# Side-chain changes in a minibinder against a Mucilaginibacter heavy-metal-associated domain

The target is a heavy-metal-associated domain-containing protein from Mucilaginibacter, possibly just one domain of it. The binding site covers a patch of strands and the neighboring loops.

Target sequence: MEAITNSTVEVFKTNVHTTAAAAMLVALLQKRITNSHVNFDLDDCDKVLRIEGTDVSHQLVIELLKKHGYLCELLDD

Starting binder, 89 residues: SKLSRKEMKEIAPEKLKEIIKEGKPEEFVERLEEAIEKMEFEHAKQQLTKLVERIKNNDEENAKRLMRKIYRAYPKESEEMVKALVEVV

Here is the predicted structure of the unmutated complex.
Amino acid sequence: MEAITNSTVEVFKTNVHTTAAAAMLVALLQKRITNSHVNFDLDDCDKVLRIEGTDVSHQLVIELLKKHGYLCELLDD
Amino acid sequence: SKLSRKEMKEIAPEKLKEIIKEGKPEEFVERLEEAIEKMEFEHAKQQLTKLVERIKNNDEENAKRLMRKIYRAYPKESEEMVKALVEVV
């Protein structure tokens, strides 16, 4: 990621359990959220989805995972 | 050394409670502020600064919640926070 100033990170709890599903969702999310870095932490008990970018839409992420059969909940303070 | 992921989820909230209530949070805050000054990732810096503010205001529950988010969102940047949780007792 070349420009990290003003980026934020959003984290979500999911029920994604496989590396194949995670890889597919990363590709879809990075296509929809330009200049983002997306990864899953499948070792986390909450199967955390991490998205670094600008102006990341929480609803876009939640709806995209829902469309593919996955639960997604924002982990916010 | 680093806390494991299991240790962060199970132990870290209780360590923060001990620091706030019993461990004199000033040392923990000083270490966080030093780490914050060296950070390049601006959003991580802002979030850790917010954590420091919650600790200084004795806002234990919101500090614990934010600490868990920071660890998950900024694992690299939170290394000094994790180290300080273990060492400041």
């Amino acid at each position: 990621m070349e420009a990290i100033t003003n980026s934020t990170v959003e984290v979500f709890k999911t029920n994604v359990h496989t590396t194949a599903a995670a890889a597919m969702l990363v590709a879809l999310l990075q296509k929809r959220i330009t200049n983002s870095h997306v990864n899953f932490d499948l070792d986390d008990c909450d199967k955390v989805l991490r998205i670094e970018g600008t102006d990341v839409s929480h609803q876009l992420v939640i709806e995209l995972l829902k469309k593919h059969g996955y639960l997604c909940e924002l982990l916010d303070d | 050394s680093k806390l494991s992921r299991k240790e962060m989820k199970e132990i870290a909230p209780e360590k923060l409670k001990e620091i706030i209530k019993e461990g004199k949070p000033e040392e923990f805050v000083e270490r966080l502020e030093e780490a914050i000054e060296k950070m390049e990732f601006e959003h991580a810096k802002q979030q850790l600064t917010k954590l420091v503010e919650r600790i200084k205001n004795n806002d234990e529950e919101n500090a614990k919640r934010l600490m868990r988010k920071i660890y998950r969102a900024y694992p690299k940047e939170s290394e000094e926070m994790v180290k300080a949780l273990v060492e400041v007792v």

The target's strands contribute Thr8, Val9, Val11, Asp41, Val48, Arg50 and Glu52, while its loops add Ser7, Asp44, Cys45, Asp46, Leu75, Asp76 and Asp77. All structures and outcomes here are computational predictions, evaluated at the interface rather than measured. Each round is compared with the baseline, meaning the best design so far.

## Round 1: p.Phe41Glu

Glutamate replaces Phe41, a binder loop residue resting against target Ser7, Val9 and Glu52. Predicted binding is weaker. Glu41 finds no lasting partner, and binder His43 loses its hydrogen bond to the target backbone, although binder Lys9 gains a salt bridge to target Asp41. A negative charge probably sits poorly near target Glu52.

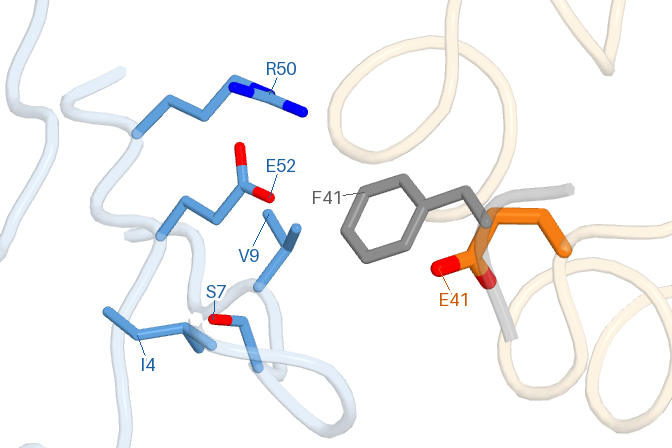
The p.Phe41Glu change, with the old side chain gray, the new one orange, and target residues including Ser7, Val9 and Glu52 blue. In every panel, a dashed line is a polar contact in that particular model; the description keeps to bonds found in a majority of the models.

## Round 2: p.Arg54Asp

Binder Arg54, in helix 3, forms a salt bridge with target Asp77. With aspartate there, computed binding goes down. The binder cannot be placed reliably, but repulsion between two carboxylates is a plausible cause.

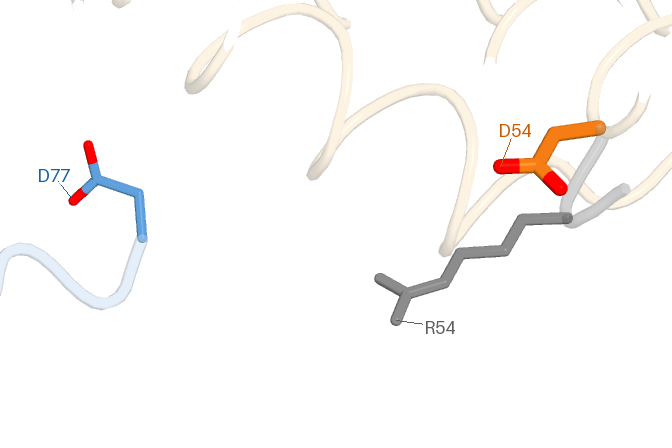
The p.Arg54Asp change beside target Asp77.

## Round 3: p.Tyr74Leu

The binder's loop residue Tyr74, which leans on target Val9, becomes leucine. This variant is inferior by the score. Its position on the target is uncertain; perhaps a branched side chain cannot replace the flat ring.

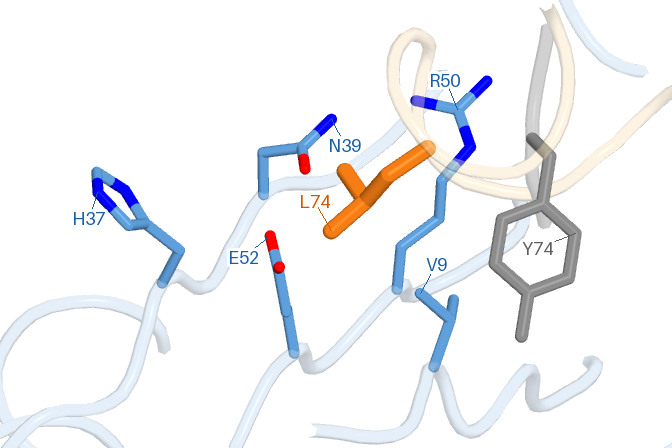
The p.Tyr74Leu change with target Val9, His37, Asn39, Arg50 and Glu52.

## Round 4: p.His43Lys

Lysine replaces His43 in binder helix 3, where the histidine touches target Thr8 and hydrogen-bonds to the backbone of target Val9. The change is expected to reduce affinity. No dependable complex emerges, though a flexible lysine may hold that backbone less well than a compact ring.

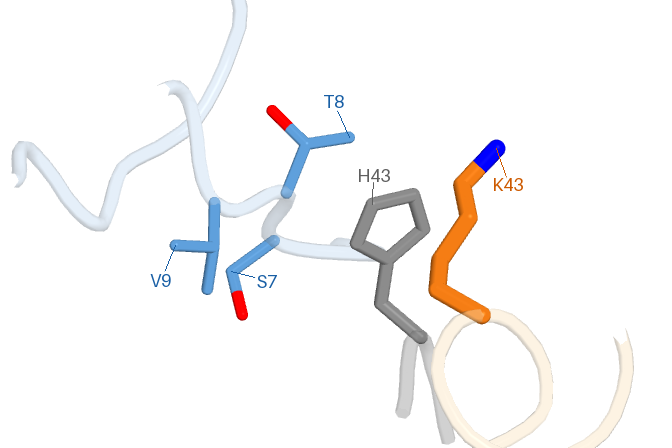
The p.His43Lys change near target Ser7, Thr8 and Val9.

## Round 5: p.Arg54Leu

Binder Arg54, the partner of target Asp77, now becomes leucine. The variant is predicted to bind more weakly, and its placement is unresolved. Since neutral and acidic replacements both fall behind, arginine's polar interaction probably matters in itself.

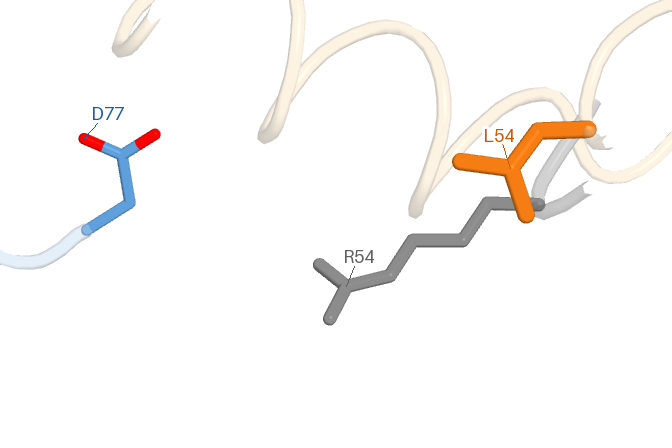
The p.Arg54Leu change beside target Asp77.

## Round 6: p.His43Asn

Asparagine takes over from binder His43, which contacts target Thr8 and the Val9 backbone. Computed binding goes down. Asn43 hydrogen-bonds to the backbone of target Ser7 instead, and binder Phe41 loses touch with that serine. Binder Lys9 gains contacts with target Asp41 and Asp44, apparently too little to offset the lost strand bond.

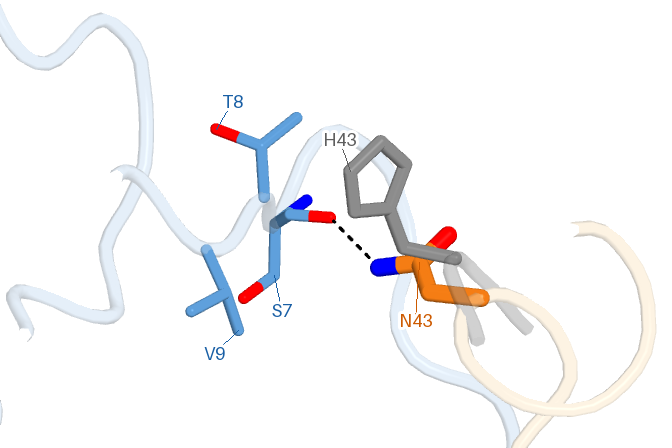
The p.His43Asn change with target Ser7, Thr8 and Val9.

## Round 7: p.Arg54Phe/p.Leu66Phe/p.Lys69Glu

Phenylalanines replace binder Arg54 and Leu66, both contacting target Asp77, and glutamate replaces Lys69, which reaches from binder helix 4 to target Val11. Predicted binding is far weaker, so the starting design remains the baseline. No trustworthy arrangement is found. Losing positive charge near an acidic surface could be responsible, but the changes cannot be separated.

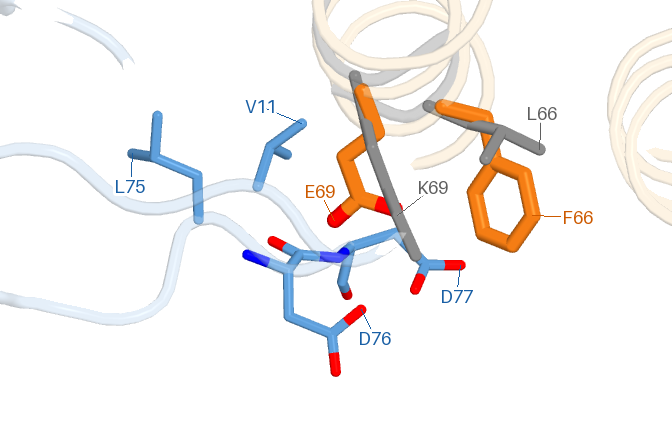
The p.Lys69Glu and p.Leu66Phe changes, laid onto the baseline's pose, with target Val11, Leu75, Asp76 and Asp77.

## Round 8: p.Arg72His

Histidine replaces Arg72 in binder helix 4, where the arginine forms salt bridges with target Asp44 and Asp46 and lies against target Val48 and Leu75. The variant is far superior by the score and becomes the baseline.

His72 keeps both hydrophobic contacts and hydrogen-bonds to target Asp44, while binder Arg68 takes over the salt bridges. Binder Arg54 trades its salt bridge for a hydrogen bond to the backbone of target Asp77. The likely benefit is a division of labor, with the shorter histidine covering the surface and leaving the acids accessible to Arg68.

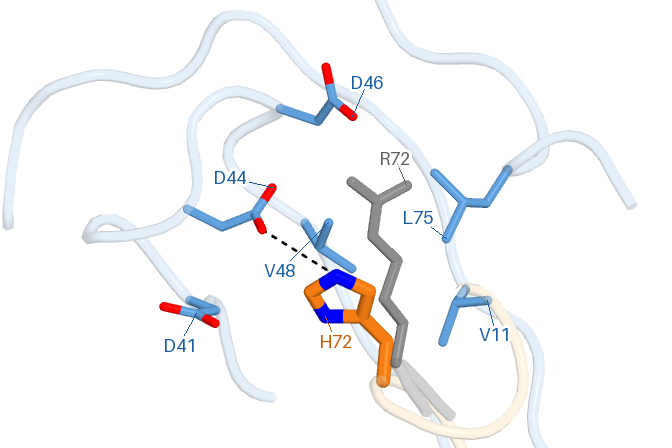
The p.Arg72His change among target Asp44, Asp46, Val48 and Leu75.

## Round 9: p.His43Glu/p.Arg54Leu/p.Asn62Gly

This round changes binder His43, which contacts target Thr8 and Val9, along with binder Arg54 and Asn62, which respectively hydrogen-bond to and graze target Asp77. The combination is expected to reduce affinity. Glu43 preserves the backbone bond, but Leu54 and Gly62 make no stable contact, and binder Lys50 loses its salt bridge to target Asp77. Releasing that aspartate may explain the result, though no single change is isolated.

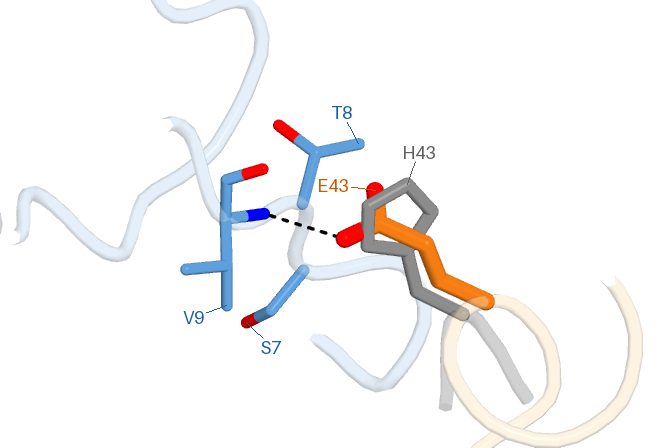
The p.His43Glu change near target Ser7, Thr8 and Val9.

## Round 10: p.Phe41Val

Valine replaces binder Phe41, currently against target Ser7 and Val9. Computed binding is essentially unchanged, and phenylalanine stays. Val41 has no persistent contact, suggesting that the ring is dispensable and that glutamate's earlier penalty, on a different baseline, reflects its charge.

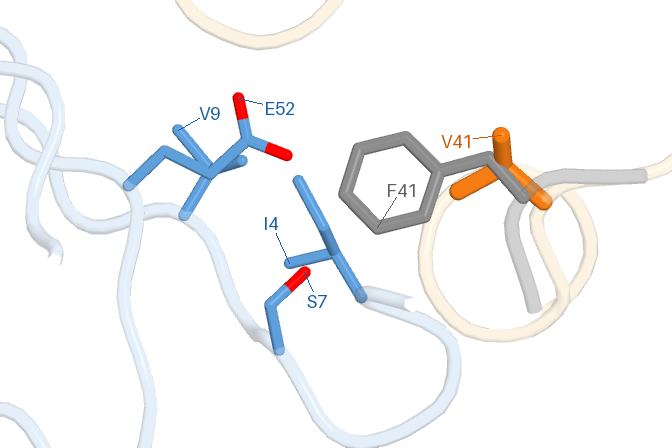
The p.Phe41Val change with target Ile4, Ser7, Val9 and Glu52.

## Round 11: p.Tyr74Trp

Binder Tyr74, resting on target Val9, becomes tryptophan. The variant is predicted to bind far more weakly. Trp74 only brushes that valine, and binder Phe41, His43 and Lys69 lose packing against target Val9, Thr8 and Val11, respectively. The larger ring seems to unsettle the interface, despite a new hydrogen bond from the binder's His72 backbone to target Arg50.

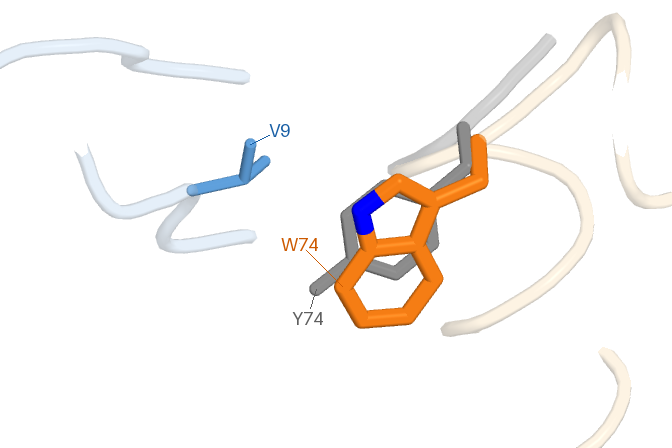
The p.Tyr74Trp change beside target Val9.

## Round 12: p.Gln47Lys/p.Leu66Asn/p.His72Phe

Of the binder residues changed here, Gln47 skims target Asp77, Leu66 lies against it, and His72 engages target Asp44, Val48 and Leu75. The result is inferior by the score.

Lys47 gains a salt bridge to target Asp77 as binder Lys50 loses its own, and Asn66 scarcely reaches that aspartate. Phe72 contacts target Asp41, Asp44 and Val48 and bonds through its backbone to target Arg50, but lacks histidine's side-chain hydrogen bond and leucine contact. The losses may outweigh the gains, though the cause cannot be assigned to one change.

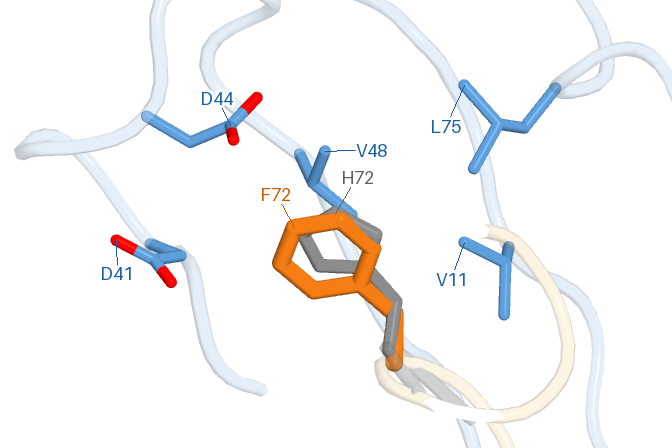
The p.His72Phe change among target Asp41, Asp44, Val48 and Leu75.

## Round 13: p.Arg68Phe

Phenylalanine replaces Arg68 in binder helix 4, the salt-bridge partner of target Asp44 and Asp46. Computed binding goes down sharply. Phe68 makes no lasting contact, and binder Lys69 leaves target Val11. New contacts from binder Arg5 to target Asp41 and Asp44 do not compensate, which suggests that the acidic loop needs the positive charge at position 68.

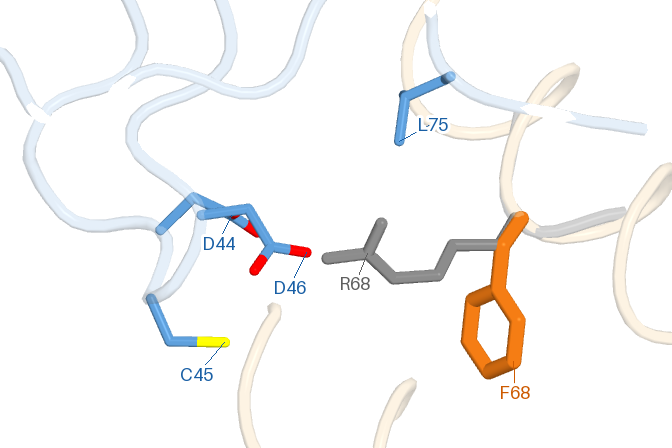
The p.Arg68Phe change near target Asp44, Cys45, Asp46 and Leu75.

## Round 14: p.Tyr74Phe

This change removes the hydroxyl from binder Tyr74, which touches target Val9. Predicted binding is stronger, and the change joins the baseline. Phe74 retains the valine contact, while binder Phe41 regains target Glu52 and binder Lys50 loses its salt bridge to target Asp77. Taken with leucine and tryptophan, this suggests that a single nonpolar aromatic ring fits best.

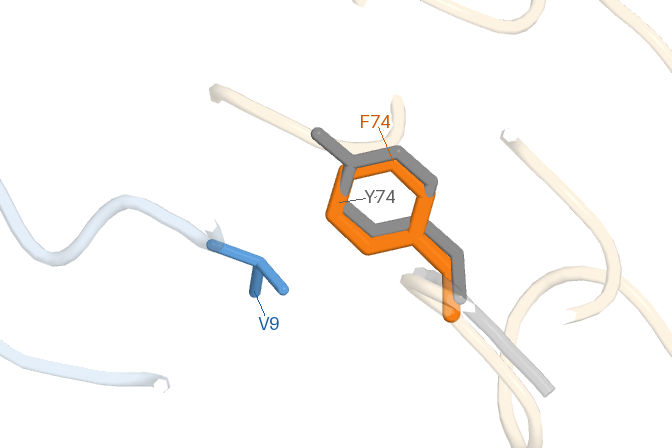
The p.Tyr74Phe change beside target Val9.

## Round 15: p.Arg65Lys/p.Tyr71Ile/p.Ser78Ala

Lysine replaces Arg65 in binder helix 4, which pairs with target Asp76 and touches target Asp77. Binder Tyr71 and Ser78, neither in steady contact with the target, become isoleucine and alanine. The set is expected to enhance affinity, and all three changes carry forward. Lys65 keeps the salt bridge and rests against both aspartates, while Ile71 and Ala78 stay off the interface. These similar contacts do not reveal which change helps.

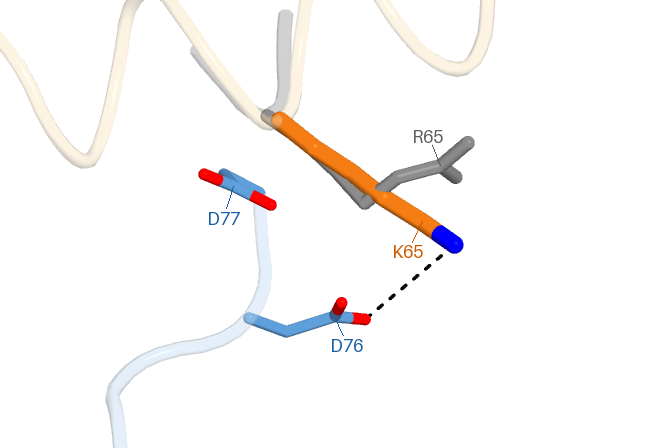
The p.Arg65Lys change with target Asp76 and Asp77.

## Round 16: p.Pro13Lys

Pro13 in binder helix 1, which has no regular target partner, becomes lysine. Predicted binding is about the same, so the baseline stands. Lys13 also finds no partner, which probably explains the indifference.

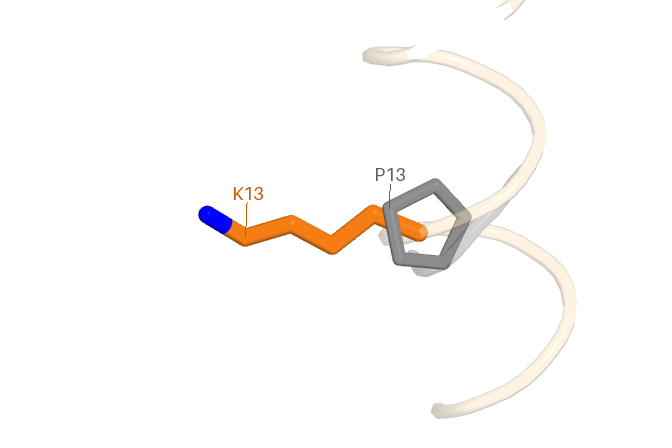
The p.Pro13Lys change, with no target residue close enough to draw.

## The best design and what this target wants

The round 15 design is the overall best and is predicted to bind far more tightly than the start. It carries p.Arg65Lys/p.Tyr71Ile/p.Arg72His/p.Tyr74Phe/p.Ser78Ala.

Final sequence: SKLSRKEMKEIAPEKLKEIIKEGKPEEFVERLEEAIEKMEFEHAKQQLTKLVERIKNNDEENAKKLMRKIIHAFPKEAEEMVKALVEVV

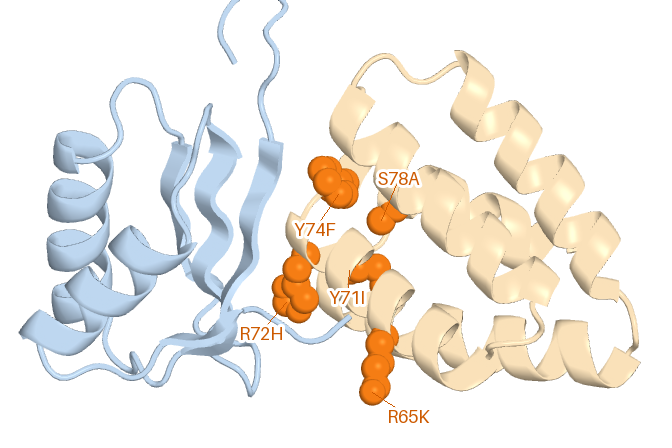
The whole final complex, with the target pale blue, the binder pale orange, and side chains that differ from the start as orange spheres.

Over the strands, the predictions favor modestly sized rings: binder His43 bonding to the backbone of target Val9, binder Phe74 against that valine, and binder His72 covering target Val48 and Leu75 while hydrogen-bonding to target Asp44.

Around the acidic loops, they favor basic side chains, especially binder Arg68 for target Asp44 and Asp46, and binder Arg54 for target Asp77. Binder Arg5, Lys9, Lys65 and Lys69 add modelled salt bridges, though none is tested alone.

The predictions argue against removing the charge at binder positions 54 or 68, and against glutamate at 41, lysine or asparagine at 43, and leucine or tryptophan at 74. Even on this acidic target, positive charge needs the right placement: at binder position 72, histidine is strongly favored over arginine.